The target is a zinc ABC transporter substrate-binding protein from Bacteriovoracales.

Target sequence: MKYLFVTLIQLSIFAKLNVLTTTTDISWLVKAIGGERVKVTSLLSGTEDPHYVDAMPHWISKTSRADIVCLVGLELEIAWLPKVLQRSGNKKIQKGHKGYCNIGSAINSLEKVESPDRSMGDVHSGGNPHYHLSPKYFLQGASKVVDVLIENDSKGADIYLKNLEVLKKDMASLQKEVRSILKTSNKMSFMSYHKEFSYFVEEFKLNYVGEVEETPGVPPSAGRIARIGLYAKNKNVDLAIATKNNPEKIMKKFQEISGVPYKLVDISINDKGAKNYRELILQLAKAFTL

Starting binder sequence: RRRYREEFGRYLRKYRYYYYYYSDPEVRQRFFRRFMRSAREYFRDNYGEEVFREFLREMYRYARRYFGGDRFLLRYLRDQ

Backbone model:
């Protein structure tokens, strides 16, 4: 009895997969599925904009020791992750190997650029990478996580599948709570700084009417801010939503011109704000109200 | 420490993302022109001409580090 108990504890400690994730949101997802069978570490803290990151030198050593690397994908990390993976020297976590977990590859993504003129070639478009803002779409990613974990740890298969079923129930409860919060929000019109909320808007049927940003990645001119501010005023737009990483000075000027109030939200799990996925989604739902 | 130097970093990292995001050199060049017009307006209007010239020097160093094969970009930044 005593030796059997010690053996089971030691096997659990020695059997953990070392999973490295790019963001805190997919770190939460991997932990929800993996449970005690995984050790999960995020490269980002949840306060950064993951598009616009300089890789830290110590990320290379963390990556070299990983059993699995999970990324958001959909071009989110294209400016920094490829060199981190390459410089790690770790073959099992490279693209095409079983330790490479591109969660975005399992998403039926929004805003793919395939339907416009392909010949223009002006984007790499696999779609909008912010699918974690929708429990519905994030669950598509959860299935990918299960598949990759089972491929690397077949003895954990029953646990991963059970945890997926628990996650589905938790997401259904969260979705019901969000719909209750948003009960009258379908009668309101919303704008944002950058088009990042598309999955939340799609799942919960919100009336999204435009962005302050004109060209993605190009800060708007004074003329653009004036035009979109007057548009928002004349259309009686109810609310603008921006992230804590968006330029608040621009949102203030937009508000001065339009009279439209704005709210700043967390877009990722972080220690200074929304500390878990439930808190992240609920604070977002509450922001989409007056 | 001057607040605008942190803003340089934010602008440069944003440019790097879209540099890799756009695969076609002609699309990338059109994006660069729009981005530079926006940056010029922002830094000149908020901090003056000399700060914008400092931004150009920082962008040149950044471009050499990340985009050293882009002759158009490097020549344009050098000539400013």
């Amino acid at each position: 009895m005593k030796y059997l108990f010690v053996t089971l504890i030691q096997l659990s400690i020695f059997a953990k997969l070392n999973v490295l994730t790019t963001t805190t949101d997919i770190s939460w997802l991997v932990k929800a599925i993996g449970g005690e069978r995984v050790k999960v570490t995020s490269l980002l803290s949840g306060t950064e904009d993951p598009h616009y990151v300089d890789a830290m030198p110590h990320w290379i050593s963390k990556t070299s020791r990983a059993d699995i690397v999970c990324l958001v994908g959909l071009e989110l990390e294209i400016a920094w992750l490829p060199k981190v993976l390459q410089r790690s020297g770790n073959k099992k976590i490279q693209k095409g190997h079983k330790g490479y977990c591109n969660i975005g590859s399992a998403i039926n993504s929004l805003e793919k650029v395939e339907s416009p003129d392909r010949s223009m070639g002006d984007v790499h478009s696999g779609g909008n990478p912010h699918y974690h803002l929708s429990p519905k779409y994030f669950l598509q990613g959860a299935s990918k996580v299960v598949d990759v974990l089972i491929e690397n740890d077949s003895k954990g298969a029953d646990i991963y599948l059970k945890n997926l079923e628990v996650l589905k129930k938790d997401m259904a409860s969260l979705q019901k709570e969000v719909r209750s919060i948003l009960k009258t929000s379908n009668k309101m019109s919303f704008m944002s700084y950058h088009k990042e909320f598309s999955y939340f808007v799609e799942e919960f049927k919100l009336n999204y009417v435009g962005e302050v940003e004109e060209t993605p990645g190009v800060p708007p001119s004074a003329g653009r801010i004036a035009r979109i501010g007057l548009y928002a005023k004349n259309k009686n737009v109810d609310l603008a939503i921006a992230t804590k990483n968006n330029p608040e000075k621009i949102m203030k000027k937009f508000q001065e011109i339009s009279g439209v109030p704005y709210k700043l939200v967390d877009i990722s799990i972080n220690d200074k704000g929304a500390k878990n996925y439930r808190e992240l989604i609920l604070q977002l739902a509450k922001a989409f109200t007056l | 420490r001057r607040r605008y130097r942190e803003e340089f970093g934010r602008y440069l990292r944003k440019y790097r993302y879209y540099y890799y995001y756009y695969s076609d050199p002609e699309v990338r060049q059109r994006f660069f022109r729009r981005f530079m017009r926006s940056a010029r307006e922002y830094f000149r209007d908020n901090y003056g001409e000399e700060v914008f010239r400092e931004f150009l020097r920082e962008m040149y160093r950044y471009a050499r580090r990340y985009f050293g094969g882009d002759r158009f970009l490097l020549r344009y930044l050098r000539d400013q």

Nothing here has been tested at the bench: all structures and effects on binding are model predictions.

## Design 1: Y17W, R34K, E41M

With Y17W, R34K and E41M, the binder is predicted to bind more weakly than the starting sequence, which remains the current lead. Tryptophan preserves what Y17, in the first helix, does: it packs against target H51, Y52, I78 and A79 and hydrogen-bonds to the E75 backbone. It even adds a bond to the target's L76 backbone. In the second helix, K34 is as peripheral as the arginine was, but M41 gives up the glutamate's contact with target S221 and its hydrogen bond to the A222 backbone. That loss may contribute, though it is not isolated.

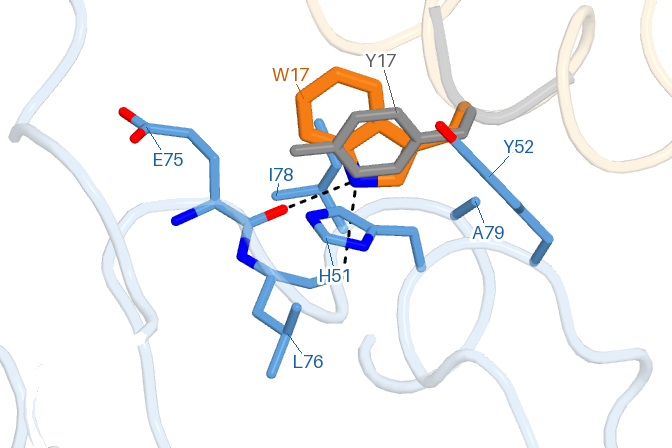
Binder Y17W beside target H51, Y52, E75, L76, I78 and A79, with the old side chain gray, the new one orange and target residues blue. Dashes in these pictures mark polar contacts in a single prediction; a bond that most other predictions lack is treated as absent in the text.

## Design 2: R13H, Y20N, Y62R

The combination of R13H, Y20N and Y62R is far less likely to bind, by the model, and is dropped. No reliable pose emerges, so only the old contacts offer clues. R13 forms a salt bridge with target D54 and a hydrogen bond to the Y52 backbone, and histidine, shorter and mostly uncharged, probably cannot do both. Asparagine offers less surface than Y20 to the target's nonpolar I78 and A79. Binder Y62, in the third helix, only grazes the target.

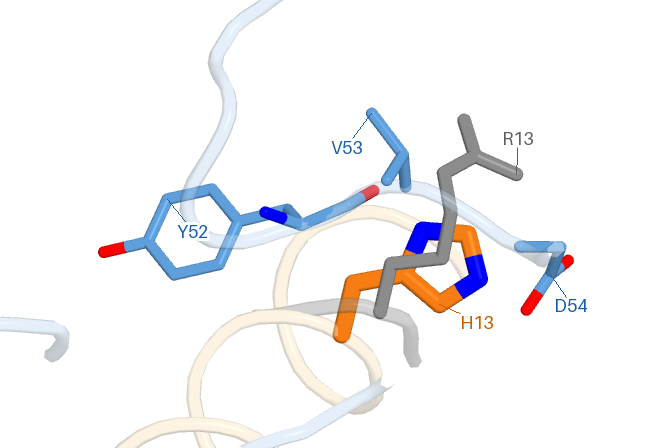
Binder R13H with target Y52, V53 and D54.

## Design 3: R16Q, D24G, F35H

R16Q, D24G and F35H together are predicted to be strongly deleterious, so the current lead stands. The model cannot place this binder with confidence. R16 gives target D54 a second salt bridge and hydrogen-bonds to the V53 backbone, and glutamine lacks the charge for that bridge. Binder D24, in a loop, has no stable contact to lose, while F35 just brushes target G217 and V218. The arginine is the most obvious suspect, although the other replacements could disturb the binder's fold.

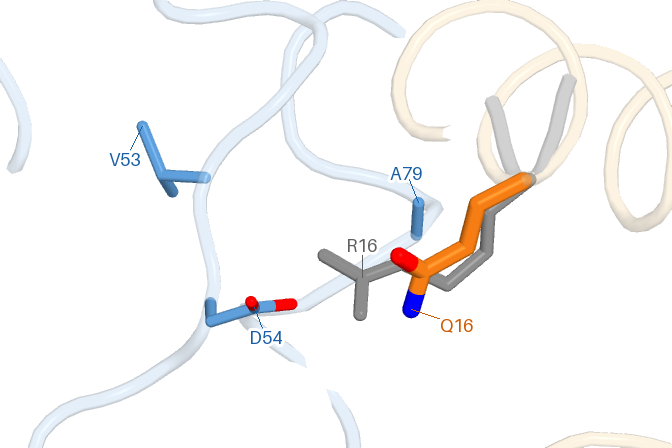
Binder R16Q with target V53, D54 and A79.

## Design 4: R16L, Y20S, Y22W, S38N

A design carrying R16L, Y20S, Y22W and S38N is predicted to bind much more weakly and is set aside. Its position on the target is uncertain. Leucine cannot pair with target D54, and serine is probably too small to cover I78 and A79 as Y20 does. The other replacements add bulk where binder Y22 rests on target D122 and where S38 hydrogen-bonds to the P219 backbone.

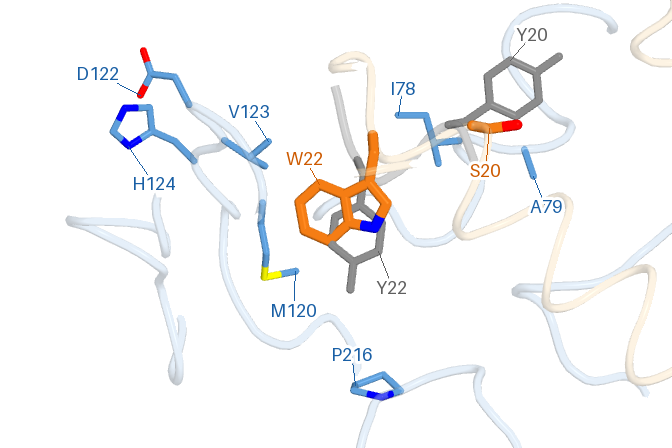
Binder Y22W and Y20S amid target residues including I78, A79 and D122.

## Design 5: R16W, Y18H, R34M, S38Y

By the model, R16W, Y18H, R34M and S38Y leave the binder much less likely to bind, and none is kept. There is no trustworthy complex to inspect. Tryptophan removes the charge facing target D54, while histidine shrinks the ring that Y18 sets against target Y52, P216 and G217. Tyrosine may crowd the space S38 occupies beside target P219. Binder R34 has little contact to surrender.

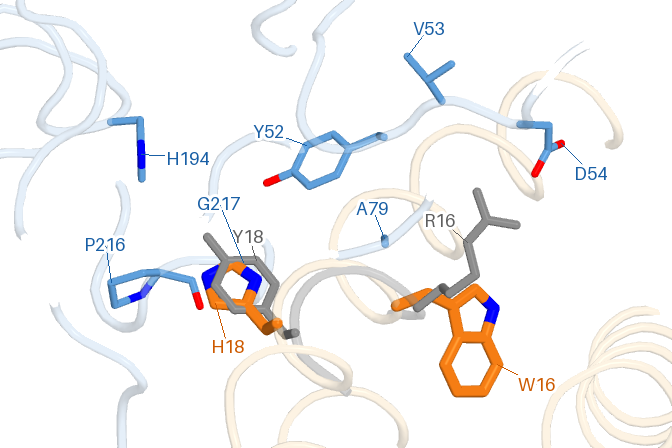
Binder Y18H and R16W, laid onto the earlier design's pose, near target Y52, D54, P216 and G217.

## Design 6: Y20K, D24V, F35K, S38M

The predicted effect of Y20K, D24V, F35K and S38M is strongly deleterious, and the starting sequence stays ahead. Although both arginines facing target D54 remain, no convincing pose results. Lysines replace aromatic rings beside target I78 and A79 and near G217 and V218, largely nonpolar surfaces that probably offer little to a charge. M38 also lacks the serine hydroxyl, and V24 may alter the binder's loop.

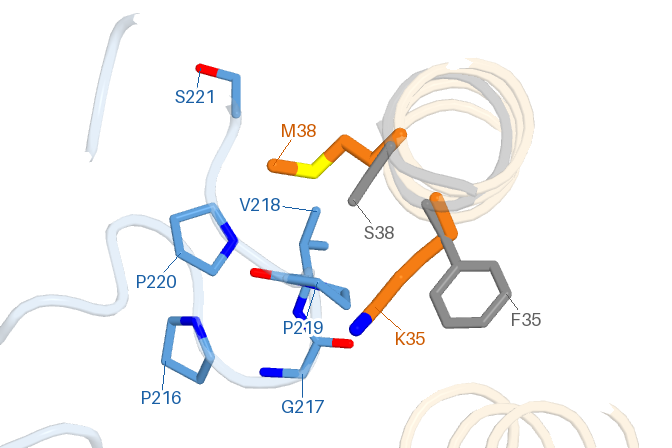
Binder S38M and F35K, laid onto the earlier design's pose, along target P216 to S221.

## Design 7: R13M, Y17K, E41I

R13M, Y17K and E41I yield a binder predicted to bind far more weakly, and it goes no further. The docking is unreliable, but each replacement removes a group used in the current lead. Methionine has no charge for target D54, lysine has no ring to lay against H51, Y52, I78 and A79, and isoleucine has no side-chain acceptor for the A222 backbone.

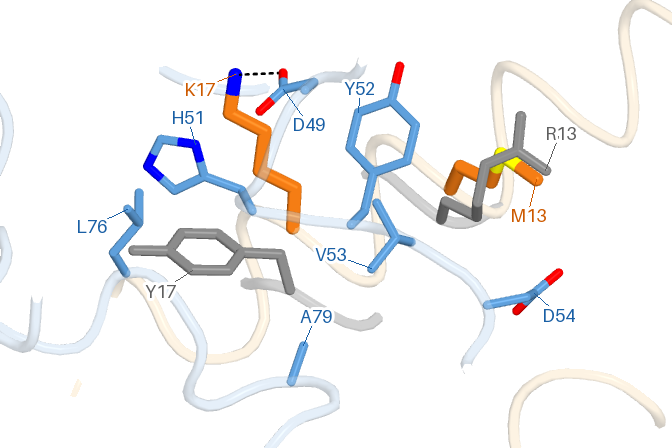
Binder Y17K and R13M with target residues including H51, Y52, D54 and A79.

## Design 8: E6R, K14R, Y66R

Introducing E6R, K14R and Y66R is predicted to be beneficial, and this design becomes the current lead. Position 6 makes no lasting contact before or after. R14 keeps the lysine's packing on target Y52 but loses G217, and R66, in the third helix, only skims target D54 and K83. Elsewhere, binder S23 gains a hydrogen bond to the target's D122 backbone and F31 reaches T215, while R13, Y21 and Y22 shed some packing. These exchanges do not clearly explain the gain. Extra positive charge may suit a site containing target D54, E75 and D122.

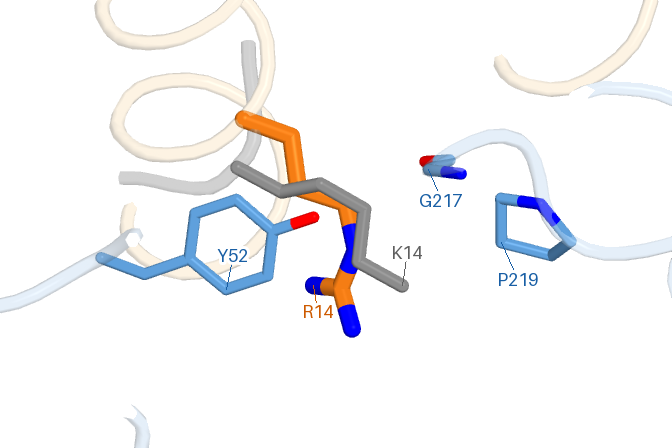
Binder K14R with target Y52, G217 and P219.

## Design 9: R13Y, Y17N, Y18M, R66G

Against the current lead, a binder with R13Y, Y17N, Y18M and R66G is far less likely to bind, by the model, and is discarded. No dependable pose is found. Three of the replacements alter side chains that pack on target Y52, removing a salt bridge to D54 and the rings at binder positions 17 and 18. Glycine at 66 forfeits little contact but may loosen the third helix.

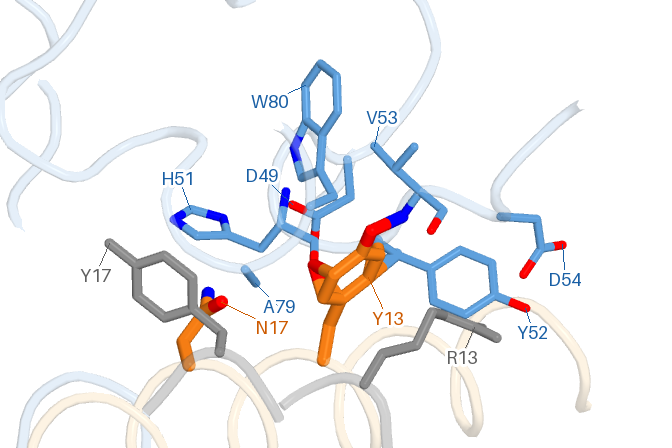
Binder R13Y and Y17N with target residues including H51, Y52, D54 and A79.

## Design 10: R16K, Y17F, Y20E

R16K, Y17F and Y20E are jointly predicted to weaken binding greatly, so the current lead is unchanged. K16 retains the salt bridge to target D54 but loses the hydrogen bond to the V53 backbone. F17 packs as tyrosine does, yet without the hydroxyl it cannot bond to the target's E75 backbone. E20 still touches target I78 and A79, now placing a charge against nonpolar side chains, and binder S23 lets go of target D122. Preserving charge at 16 and a ring at 17 is not enough here, which suggests that the backbone hydrogen bonds, the ring at 20, or both matter.

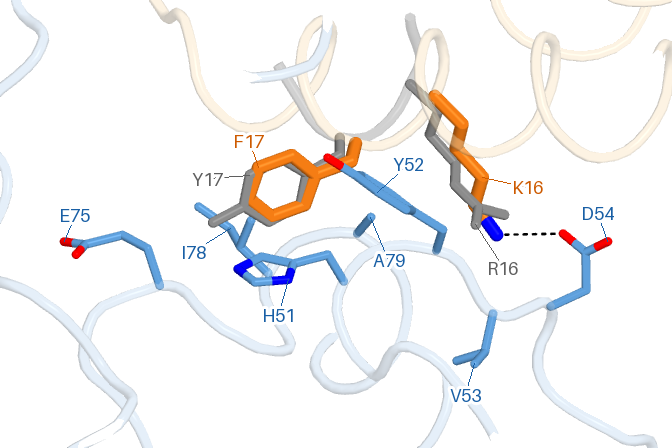
Binder Y17F and R16K with target residues including Y52, V53, D54 and E75.

## Design 11: S23K, D24S, S38A, E41R

Taken together, S23K, D24S, S38A and E41R are predicted to be about neutral and are not adopted. In the binder's loop, K23 abandons target D122 and only brushes H124, while S24 settles against G121. A38 loses the hydrogen bond to the target's P219 backbone, but R41 makes one there and still packs on S221. Losses and gains may cancel, with one side chain taking over another's role.

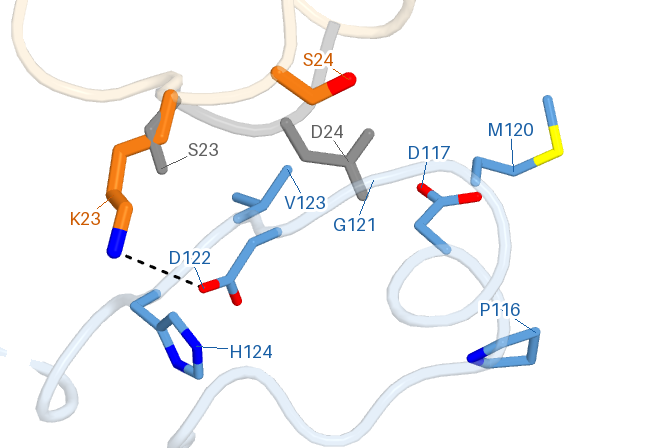
Binder D24S and S23K beside target residues including G121, D122 and H124.

## Design 12: R16K, Y17N, S23H

With R16K, Y17N and S23H, binding is predicted to be much weaker, and design 8 remains the current lead. The model settles on no credible arrangement. Lysine may again miss the target's V53 backbone, and asparagine is probably too short to reproduce Y17's broad packing and reach to E75. Histidine also displaces the serine that bonds to target D122, though design 11 tolerates losing that bond.

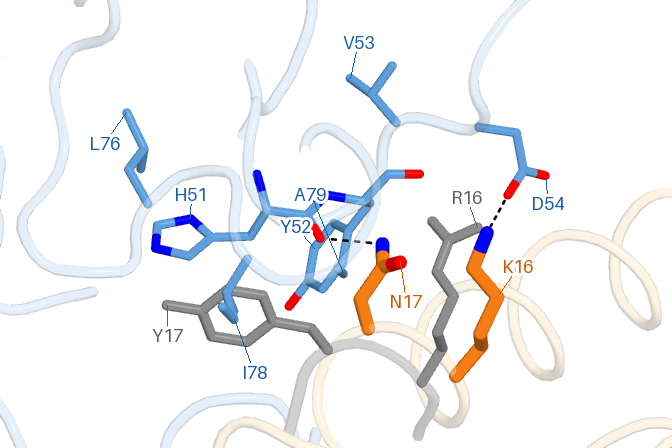
Binder Y17N and R16K with target residues including H51, Y52, V53 and D54.

## Design 13: Y21F, S23K, A39L, D45E

Y21F, S23K, A39L and D45E give a binder predicted to bind more tightly, which takes over as the current lead. F21 keeps the contact with target E75 and adds H124 and S125, while K23 leaves D122 and sits at the fringe. In the second helix, two positions without stable contacts now engage. L39 packs on target V218, and E45 reaches S221 and hydrogen-bonds to the A222 backbone, plausibly because both side chains are longer.

The pose also shifts. Binder Y18 gains a hydrogen bond to target Y52 but loses packing on G217, R34 bonds to the E214 backbone, and F31 moves from T215 and V218 to P216. No single replacement can claim the improvement.

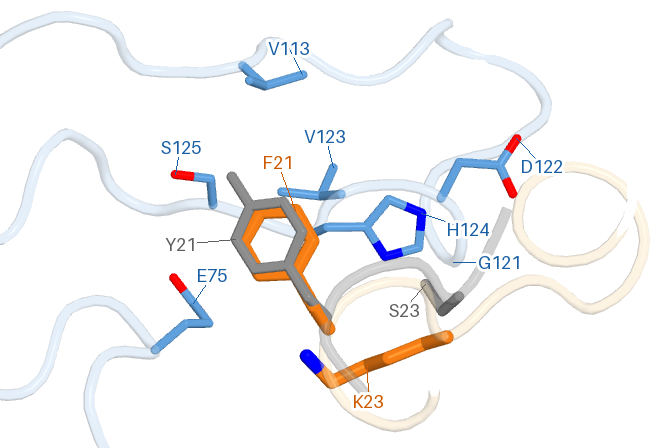
Binder Y21F and S23K with target residues including E75, D122, H124 and S125.

## Design 14: Y11F, R13L, R16L, E45Q

The model rates Y11F, R13L, R16L and E45Q as strongly deleterious to binding, and they are not retained. F11 still packs on target P219, and Q45 keeps the bond to the A222 backbone while losing S221. The leucines change more: both salt bridges to target D54 disappear, along with the hydrogen bonds to the Y52 and V53 backbones. L13 still packs on those two residues, but L16 merely grazes target A79. Binder Y18 and R34 also lose contacts. Nonpolar packing appears to be a poor substitute for the arginines' polar network.

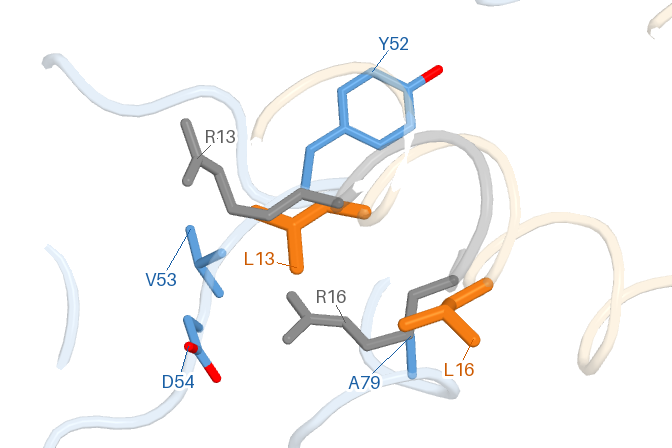
Binder R13L and R16L with target Y52, V53, D54 and A79.

## Design 15: R30G, R44L, G68P

R30G, R44L and G68P leave predicted binding about the same, so the current lead is kept. None of these positions, two in the second helix and one in a loop, holds a stable target contact before or after. Binder R34 loses its contacts with target E214 and T215, which suggests that they are dispensable.

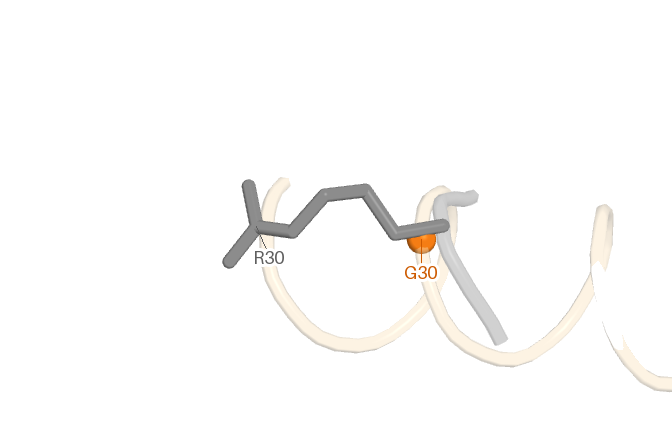
Binder R30G, with no target residue close enough to be drawn.

## What the predictions favor

Design 13 is the best overall. It carries E6R, K14R, Y21F, S23K, A39L, D45E and Y66R, has a confidently modelled interface, and is predicted to bind more tightly than the starting binder.

Final binder sequence: RRRYRREFGRYLRRYRYYYYFYKDPEVRQRFFRRFMRSLREYFRENYGEEVFREFLREMYRYARRRFGGDRFLLRYLRDQ

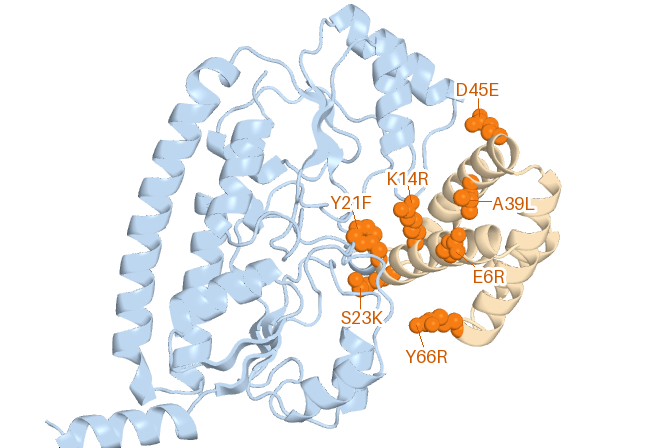
The final complex, with the target pale blue, the binder pale orange and side chains that differ from the start shown as orange spheres.

The predictions favor a first helix with arginines at 13 and 16, which pair with target D54 and hydrogen-bond to the Y52 and V53 backbones. Beside them, they favor tyrosines: Y17 to pack on target H51, Y52, I78 and A79 and bond to E75, Y18 against Y52 and P216, and Y20 over I78 and A79. Every design that changes one of these five binder positions fares worse, although always with other replacements present.

Around that core, the best design places R14 against target Y52 and G217, and F21 against E75, H124 and S125. It covers target P216 to P219 with the hydrophobic or aromatic Y11, F31, F35, L39 and Y42, keeps a small side chain at 38, and reaches S221 and A222 with E45. Binder positions 23, 24, 30, 44 and 68 appear more forgiving.

The predictions argue against removing either arginine from target D54, placing charged or small polar side chains at binder positions 17 and 20, and, more tentatively, adding bulk at 38. Even conservative replacements in the first helix deserve caution when they give up a hydrogen bond to the target's backbone.